Q: The target is the bacterial nitrite reductase small subunit NirD, with this sequence: MIQTIVPTQSNCETIQWISICTLEDIYPNTGVCAWVNGEQIAIFRVVGREDETNRNAINNNQVYAISNYDPFSQAYVLSRGLVGDRNGVLKVASPIYKQNFCLATGRCLDDETVSLPVFPVRVVDGQVEVGFASAA

The starting design is a 65-residue minibinder: GYPYIGMTLKEFLKALEEEGMEYKLEEKKEFIEIFIRDPKGKYYAALYDKEEDKIEAMSREIIVN

Backbone model:
């Protein structure tokens, strides 16, 4: 049995959290694009779906942050994609050529050689925050 | 959730103009991106599928300083 689960838990002391929007600014099961810290980050709000790739997720307001860049279409469009799941893996389908990216890991479900950056993201007092590594 | 999905480009731009939206089009090979600012200062982007003549997708854009 080969199973590697590498969820990166960010160290709070090394992460700078930037407030993006309120949770209610993101329609359930859709995304928004945040232009922040020189990045375009697609942030998704998932409601009413289980995320089997994240064993800690037992809440109704799961948020995920991945790069907005779709390498297949070479366009920054993933925030406009269709949120869903494939066998319990939460994903977004690009609106251009429909490749699917795992929301928790950024891995393309249709091409194992492709992966997107993922970003720390959390909800604190109704605010969606994205984490960035800080120089120490 | 956006009421514009499925509109033709002509219908979409007319609706934006009637609602007081500002917009800018950026043409790509197979689609047009439409960047939108509403009267309240909120930003959006839409994708227009040139082959199907329809608005395919839309999302909010949030700019953080």
């Amino acid at each position: 049995m080969i199973q590697t689960i590498v969820p990166t838990q960010s160290n709070c002391e090394t992460i700078q959290w930037i407030s993006i929007c309120t949770l209610e600014d993101i329609y359930p099961n859709t995304g928004v694009c945040a232009w922040v810290n020189g990045e375009q980050i697609a942030i998704f709000r998932v409601v009413g779906r289980e995320d089997e790739t994240n064993r800690n997720a037992i809440n109704n307001n799961q948020v995920y942050a991945i790069s907005n860049y779709d390498p297949f279409s070479q366009a920054y469009v993933l925030s406009r994609g269709l949120v869903g799941d494939r066998n319990g893996v939460l994903k977004v389908a690009s609106p251009i050529y429909k490749q699917n990216f795992c929301l928790a890991t950024g891995r393309c479900l249709d091409d194992e050689t492709v992966s997107l950056p993922v970003f720390p993201v959390r909800v604190v007092d109704g605010q969606v925050e994205v984490g960035f590594a800080s120089a120490a | 959730g956006y009421p514009y999905i499925g509109m033709t480009l002509k219908e979409f731009l007319k609706a934006l103009e009637e609602e007081g939206m500002e917009y800018k089009l950026e043409e790509k090979k197979e689609f047009i991106e439409i960047f939108i600012r509403d009267p309240k200062g909120k930003y959006y982007a839409a994708l227009y599928d040139k082959e199907e003549d329809k608005i395919e997708a839309m999302s909010r854009e949030i700019i953080v300083n």

How does it sit on the target?

A: Every structure and outcome here is computed, not measured in an experiment. The binder's fourth strand pairs with a target strand, its R60, I62 and V64 making backbone hydrogen bonds to target C33 and W35. Binder A45, L47, A57 and S59 surround target R80, which forms a salt bridge with binder E33. Binder E30 and F31 meet the target loop carrying I96 and Y97.

Q: What does A46→Y do in the binder's third strand?

A: The variant ranks higher and becomes the parent, the design that further changes build on. Tyrosine, like alanine, only grazes target R80, and binder E56 loses its salt bridge to target K98, so the contacts do not explain the gain.

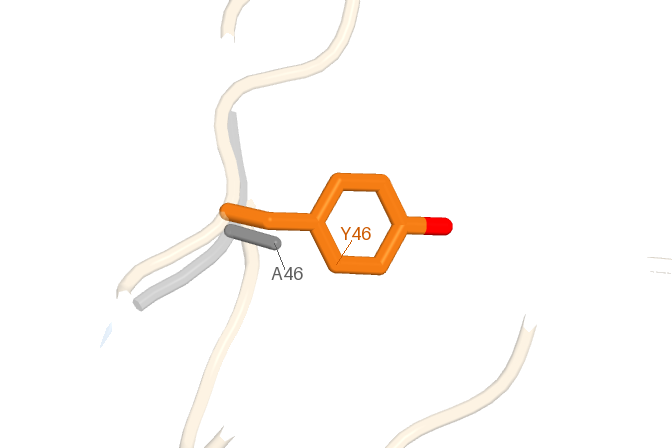
A46→Y, with the old side chain gray and the new one orange; target residues, blue in close-ups, are too distant to appear. Throughout, dashed lines are the polar contacts of just the one model drawn; the discussion ignores those that don't recur across predictions.

Q: And S59→G, in the fourth strand?

A: It ranks far lower. Serine hydrogen-bonds to target S79 and rests against S79 and R80, while glycine keeps only a faint touch on R80. Binder I62 also loses target I20, and a new salt bridge from binder E61 to R80 apparently cannot compensate.

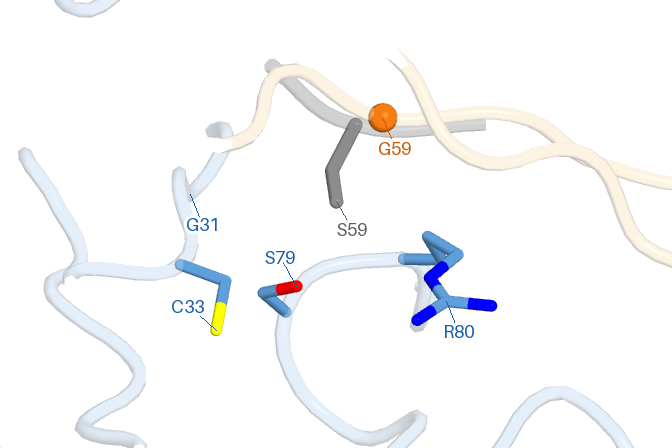
S59→G beside target G31, C33, S79 and R80.

Q: What about S59→Y?

A: This ranks far below the parent. Where serine bonds to target S79, tyrosine leaves the binder with no reliable placement. The ring is probably too bulky for the site.

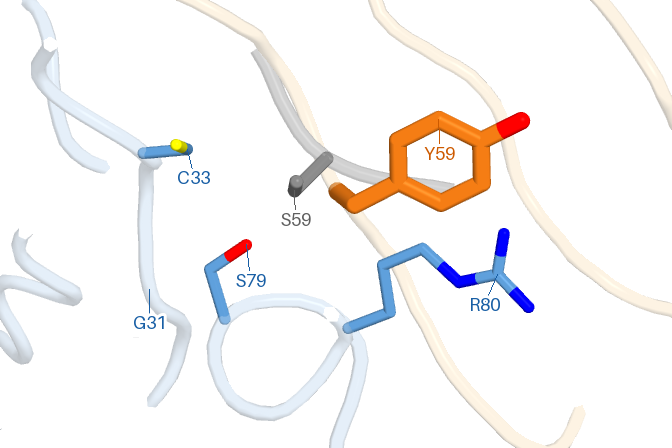
S59→Y with target G31, C33, S79 and R80.

Q: How does A45→D fare in the third strand?

A: It ranks much lower. Alanine lies against target R80, but with aspartate no dependable complex emerges. Although an acid can pair with arginine, this spot may only have room for a methyl group.

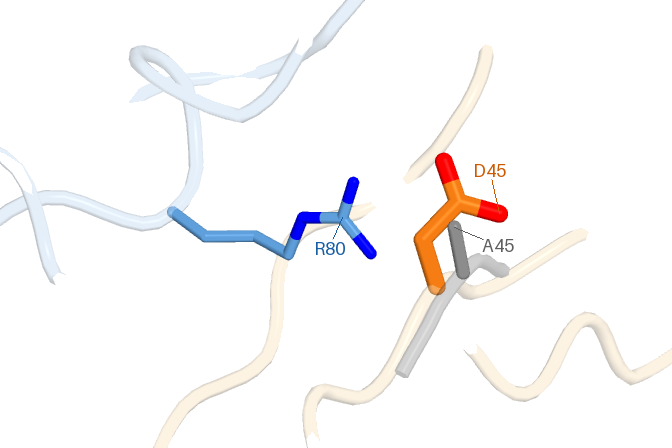
A45→D next to target R80.

Q: What happens with E33→A, in the second strand?

A: The variant ranks far lower. Alanine cannot make glutamate's salt bridge to target R80, and the binder's position becomes uncertain, suggesting that this charge pair anchors the interface.

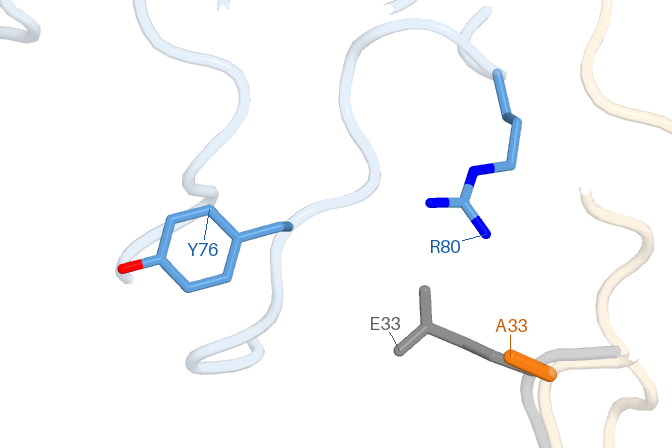
E33→A laid onto the parent's pose, with target Y76 and R80.

Q: And E33→D?

A: This ranks higher, so the parent is now A46→Y + E33→D. Aspartate keeps the salt bridge to target R80, which gains a hydrogen bond from the backbone of binder Y46 and loses contact with binder L47. The shorter acid may hold the arginine in a more favorable position.

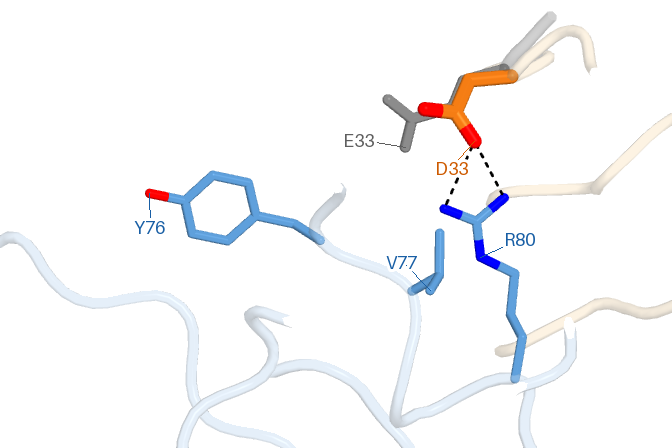
E33→D with target Y76, V77 and R80.

Q: What does S59→D do to that parent?

A: It ranks far lower. Aspartate retains serine's hydrogen bond to target S79 and its contacts with S79 and R80, but binder A45 and A57 both lose R80. A larger, charged group may disturb how the arginine is cradled.

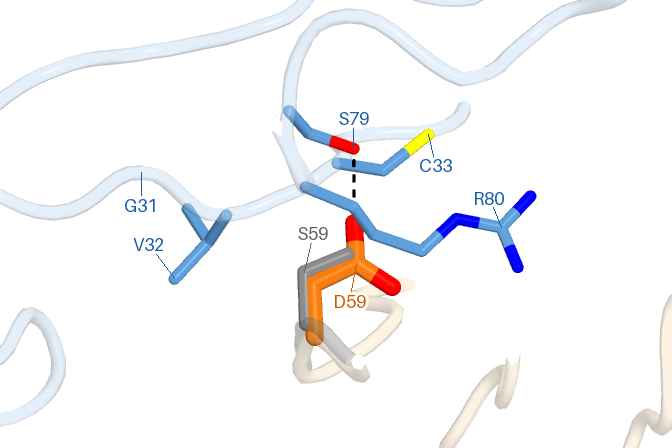
S59→D among target G31, V32, C33, S79 and R80.

Q: How about Y46→R?

A: Arginine ranks much lower than tyrosine. The backbone hydrogen bond to target R80 gives way to packing against target P95 and a hydrogen bond to its backbone, and the binder shifts. Binder Y44 and S59 gain contacts, but E30 loses target Y97 and F31 loses target A75. The new arrangement seems a poorer fit overall.

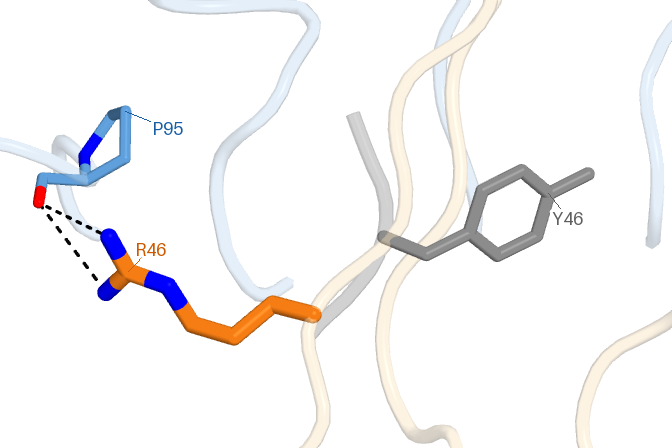
Y46→R near target P95, with the old binder laid onto the new pose.

Q: What comes of E61→Q, in the fourth strand?

A: It ranks about level with the parent, which stays as it is. Glutamine keeps the hydrogen bond to target W35 and loses the contact with target C33, so neither that contact nor the negative charge looks essential.

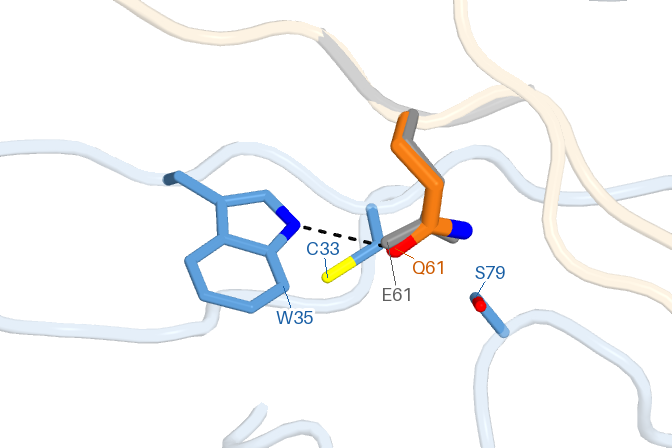
E61→Q with target C33, W35 and S79.

Q: And E30→D, in a binder loop?

A: The ranking hardly moves, and the change is not kept. Aspartate still hydrogen-bonds to target Y97, though it no longer lies against that residue as glutamate does.

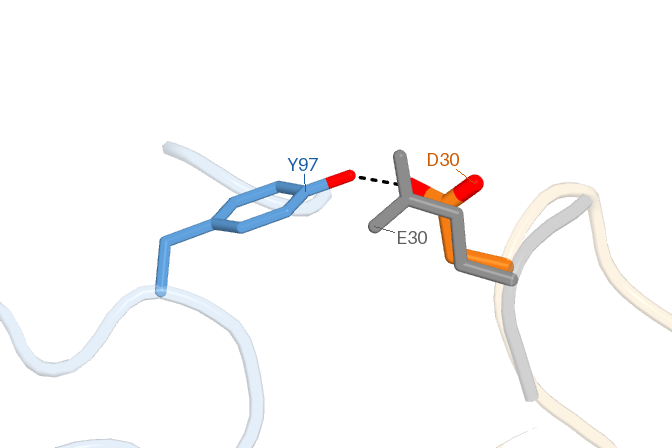
E30→D beside target Y97.

Q: What does A45→E give?

A: A variant that ranks far lower. In place of alanine's fit against target R80, there is no trustworthy pose. The longer acid does no better than aspartate, consistent with a cramped site.

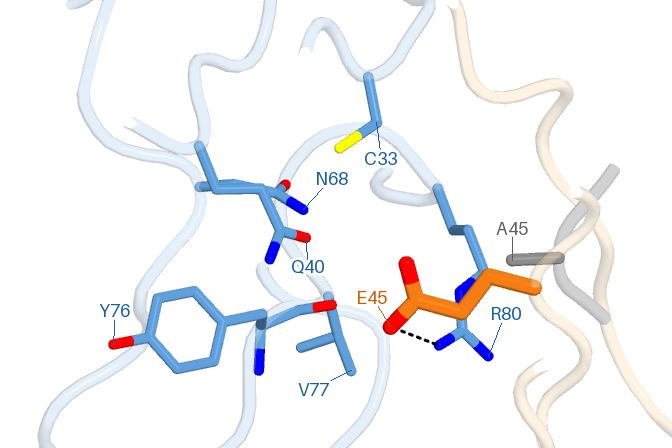
A45→E with target C33, Q40, N68, Y76, V77 and R80.

Q: How does R37→K do in the second strand?

A: It ranks about the same, and the parent keeps arginine. Neither side chain makes a lasting contact with the target, and the charge is conserved.

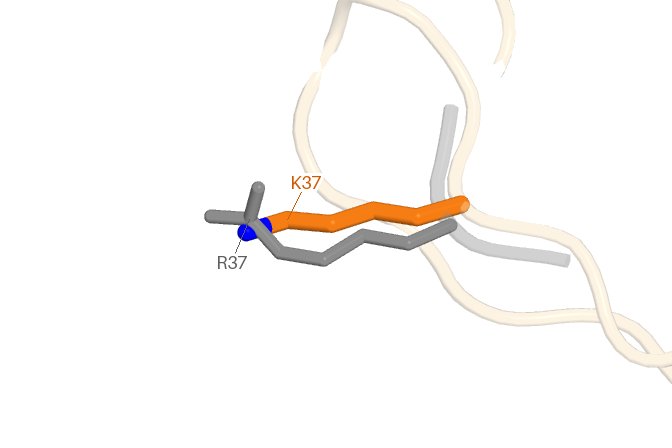
R37→K, with no target residue near enough to be drawn.

Q: What about E61→K?

A: Lysine ranks far lower. It leans on target W35 without glutamate's hydrogen bond and loses target C33, while binder R60 gains contact with target V32. Since glutamine also loses C33 at no evident cost, the missing hydrogen bond or the positive charge is the likelier cause.

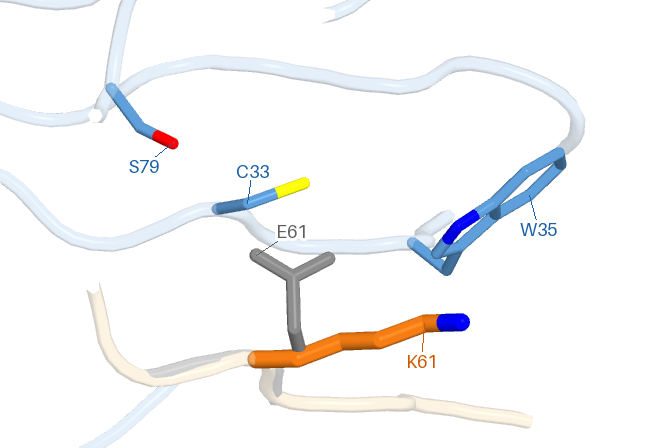
E61→K beside target C33, W35 and S79.

Q: And E30→I?

A: There is little difference in rank, so glutamate stays. Isoleucine sits against target Y97 without the hydrogen bond, which suggests that bond is dispensable.

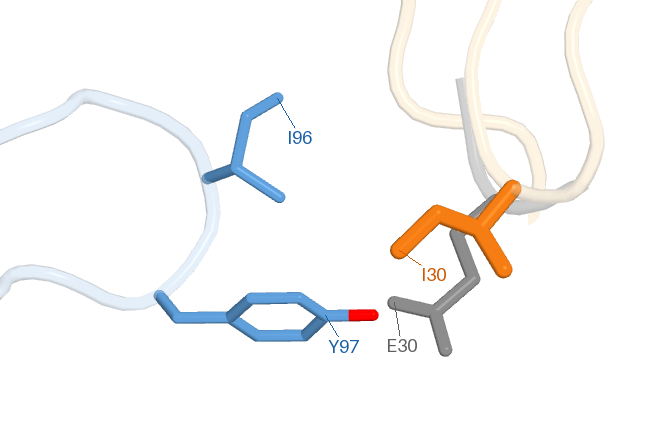
E30→I with target I96 and Y97.

Q: What happens with A45→Q?

A: It ranks much lower. Glutamine keeps alanine's contact with target R80 and also reaches target C33, while binder E61 trades its packing against C33 for target W35. Glutamine is neutral, so crowding explains this position better than charge alone.

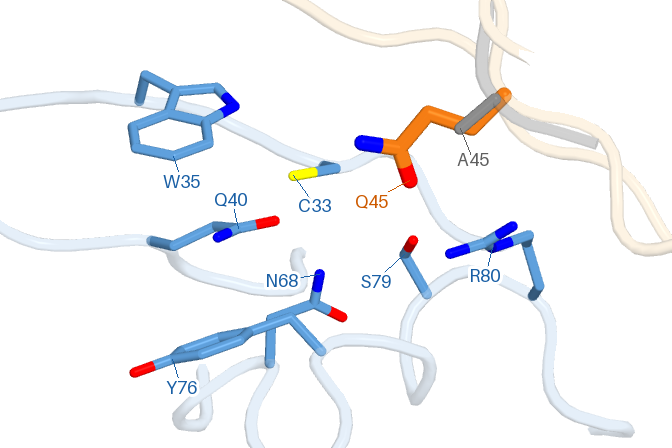
A45→Q among target residues including C33, W35, S79 and R80.

Q: How does I63→F fare in the fourth strand?

A: The variant and the parent rank alike, and isoleucine remains. Both side chains rest on target W35, and the aromatic ring brings no evident advantage.

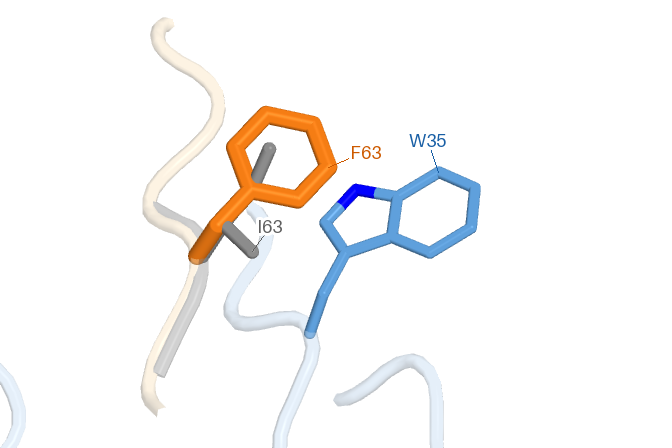
I63→F against target W35.

Q: What does A45→L do?

A: Leucine ranks far below alanine. It still touches target R80, and binder L47 regains contact there, so the contacts alone do not explain the drop. With acidic, polar and hydrophobic replacements all ranking lower, size is the likely common factor.

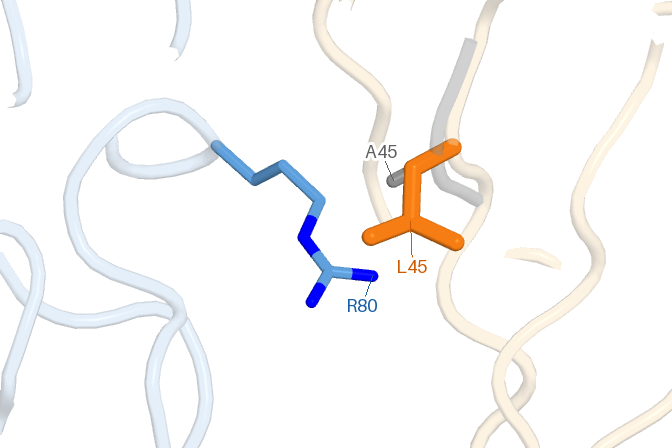
A45→L next to target R80.

Q: And E30→H?

A: It ranks roughly even with the parent and is not carried forward. Histidine only brushes target Y97, giving up glutamate's hydrogen bond and close packing, so this position appears to contribute little.

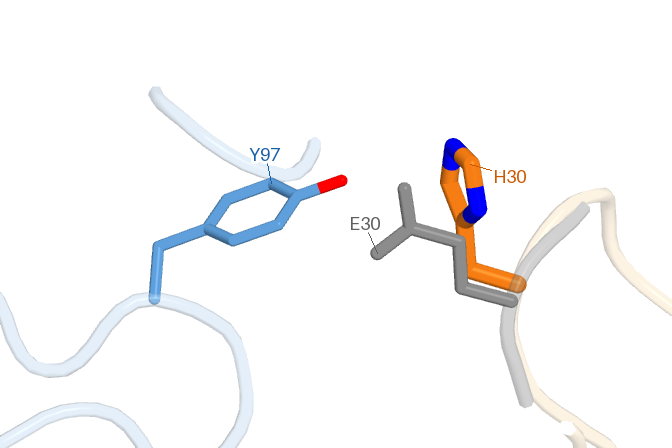
E30→H near target Y97.

Q: Which design is best overall?

A: The one carrying A46→Y + E33→D, which ranks far higher than the start and has a confidently predicted interface. Its sequence is: GYPYIGMTLKEFLKALEEEGMEYKLEEKKEFIDIFIRDPKGKYYAYLYDKEEDKIEAMSREIIVN

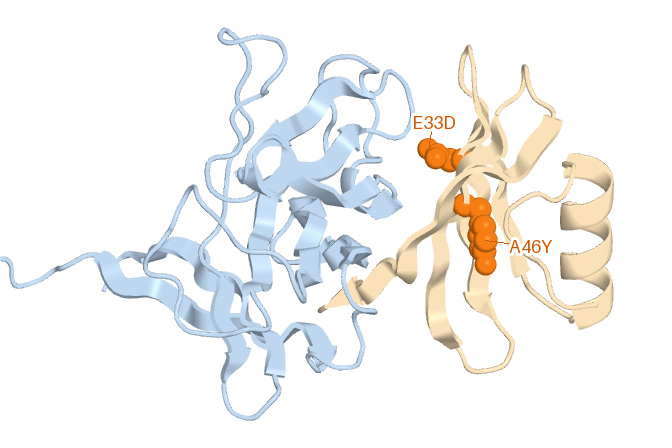
The whole final complex, with the target pale blue, the binder pale orange, and binder D33 and Y46 as orange spheres.

Q: What does this target want from a binder?

A: The predictions favor a paired strand alongside a snug site for target R80. Binder R60, I62 and V64 supply the backbone pairing with target C33 and W35. The hydrophobic side chains of I62 and V64 cover target I20, C21, V32 and V36, and R60 forms a salt bridge with target D25, though no variant tests these three binder positions.

Around target R80, the predictions favor an acid at binder position 33, with aspartate ahead of glutamate, plus alanine at 45, tyrosine at 46 and serine at 59. Position 61 suits glutamate or glutamine, both of which hydrogen-bond to target W35. Positions 30, 37 and 63 tolerate the changes tried. For predicted binding, the things to avoid are removing the acid at 33, enlarging 45, swapping the small hydroxyl side chain at 59 for glycine or something bulkier, and placing arginine at 46 or lysine at 61.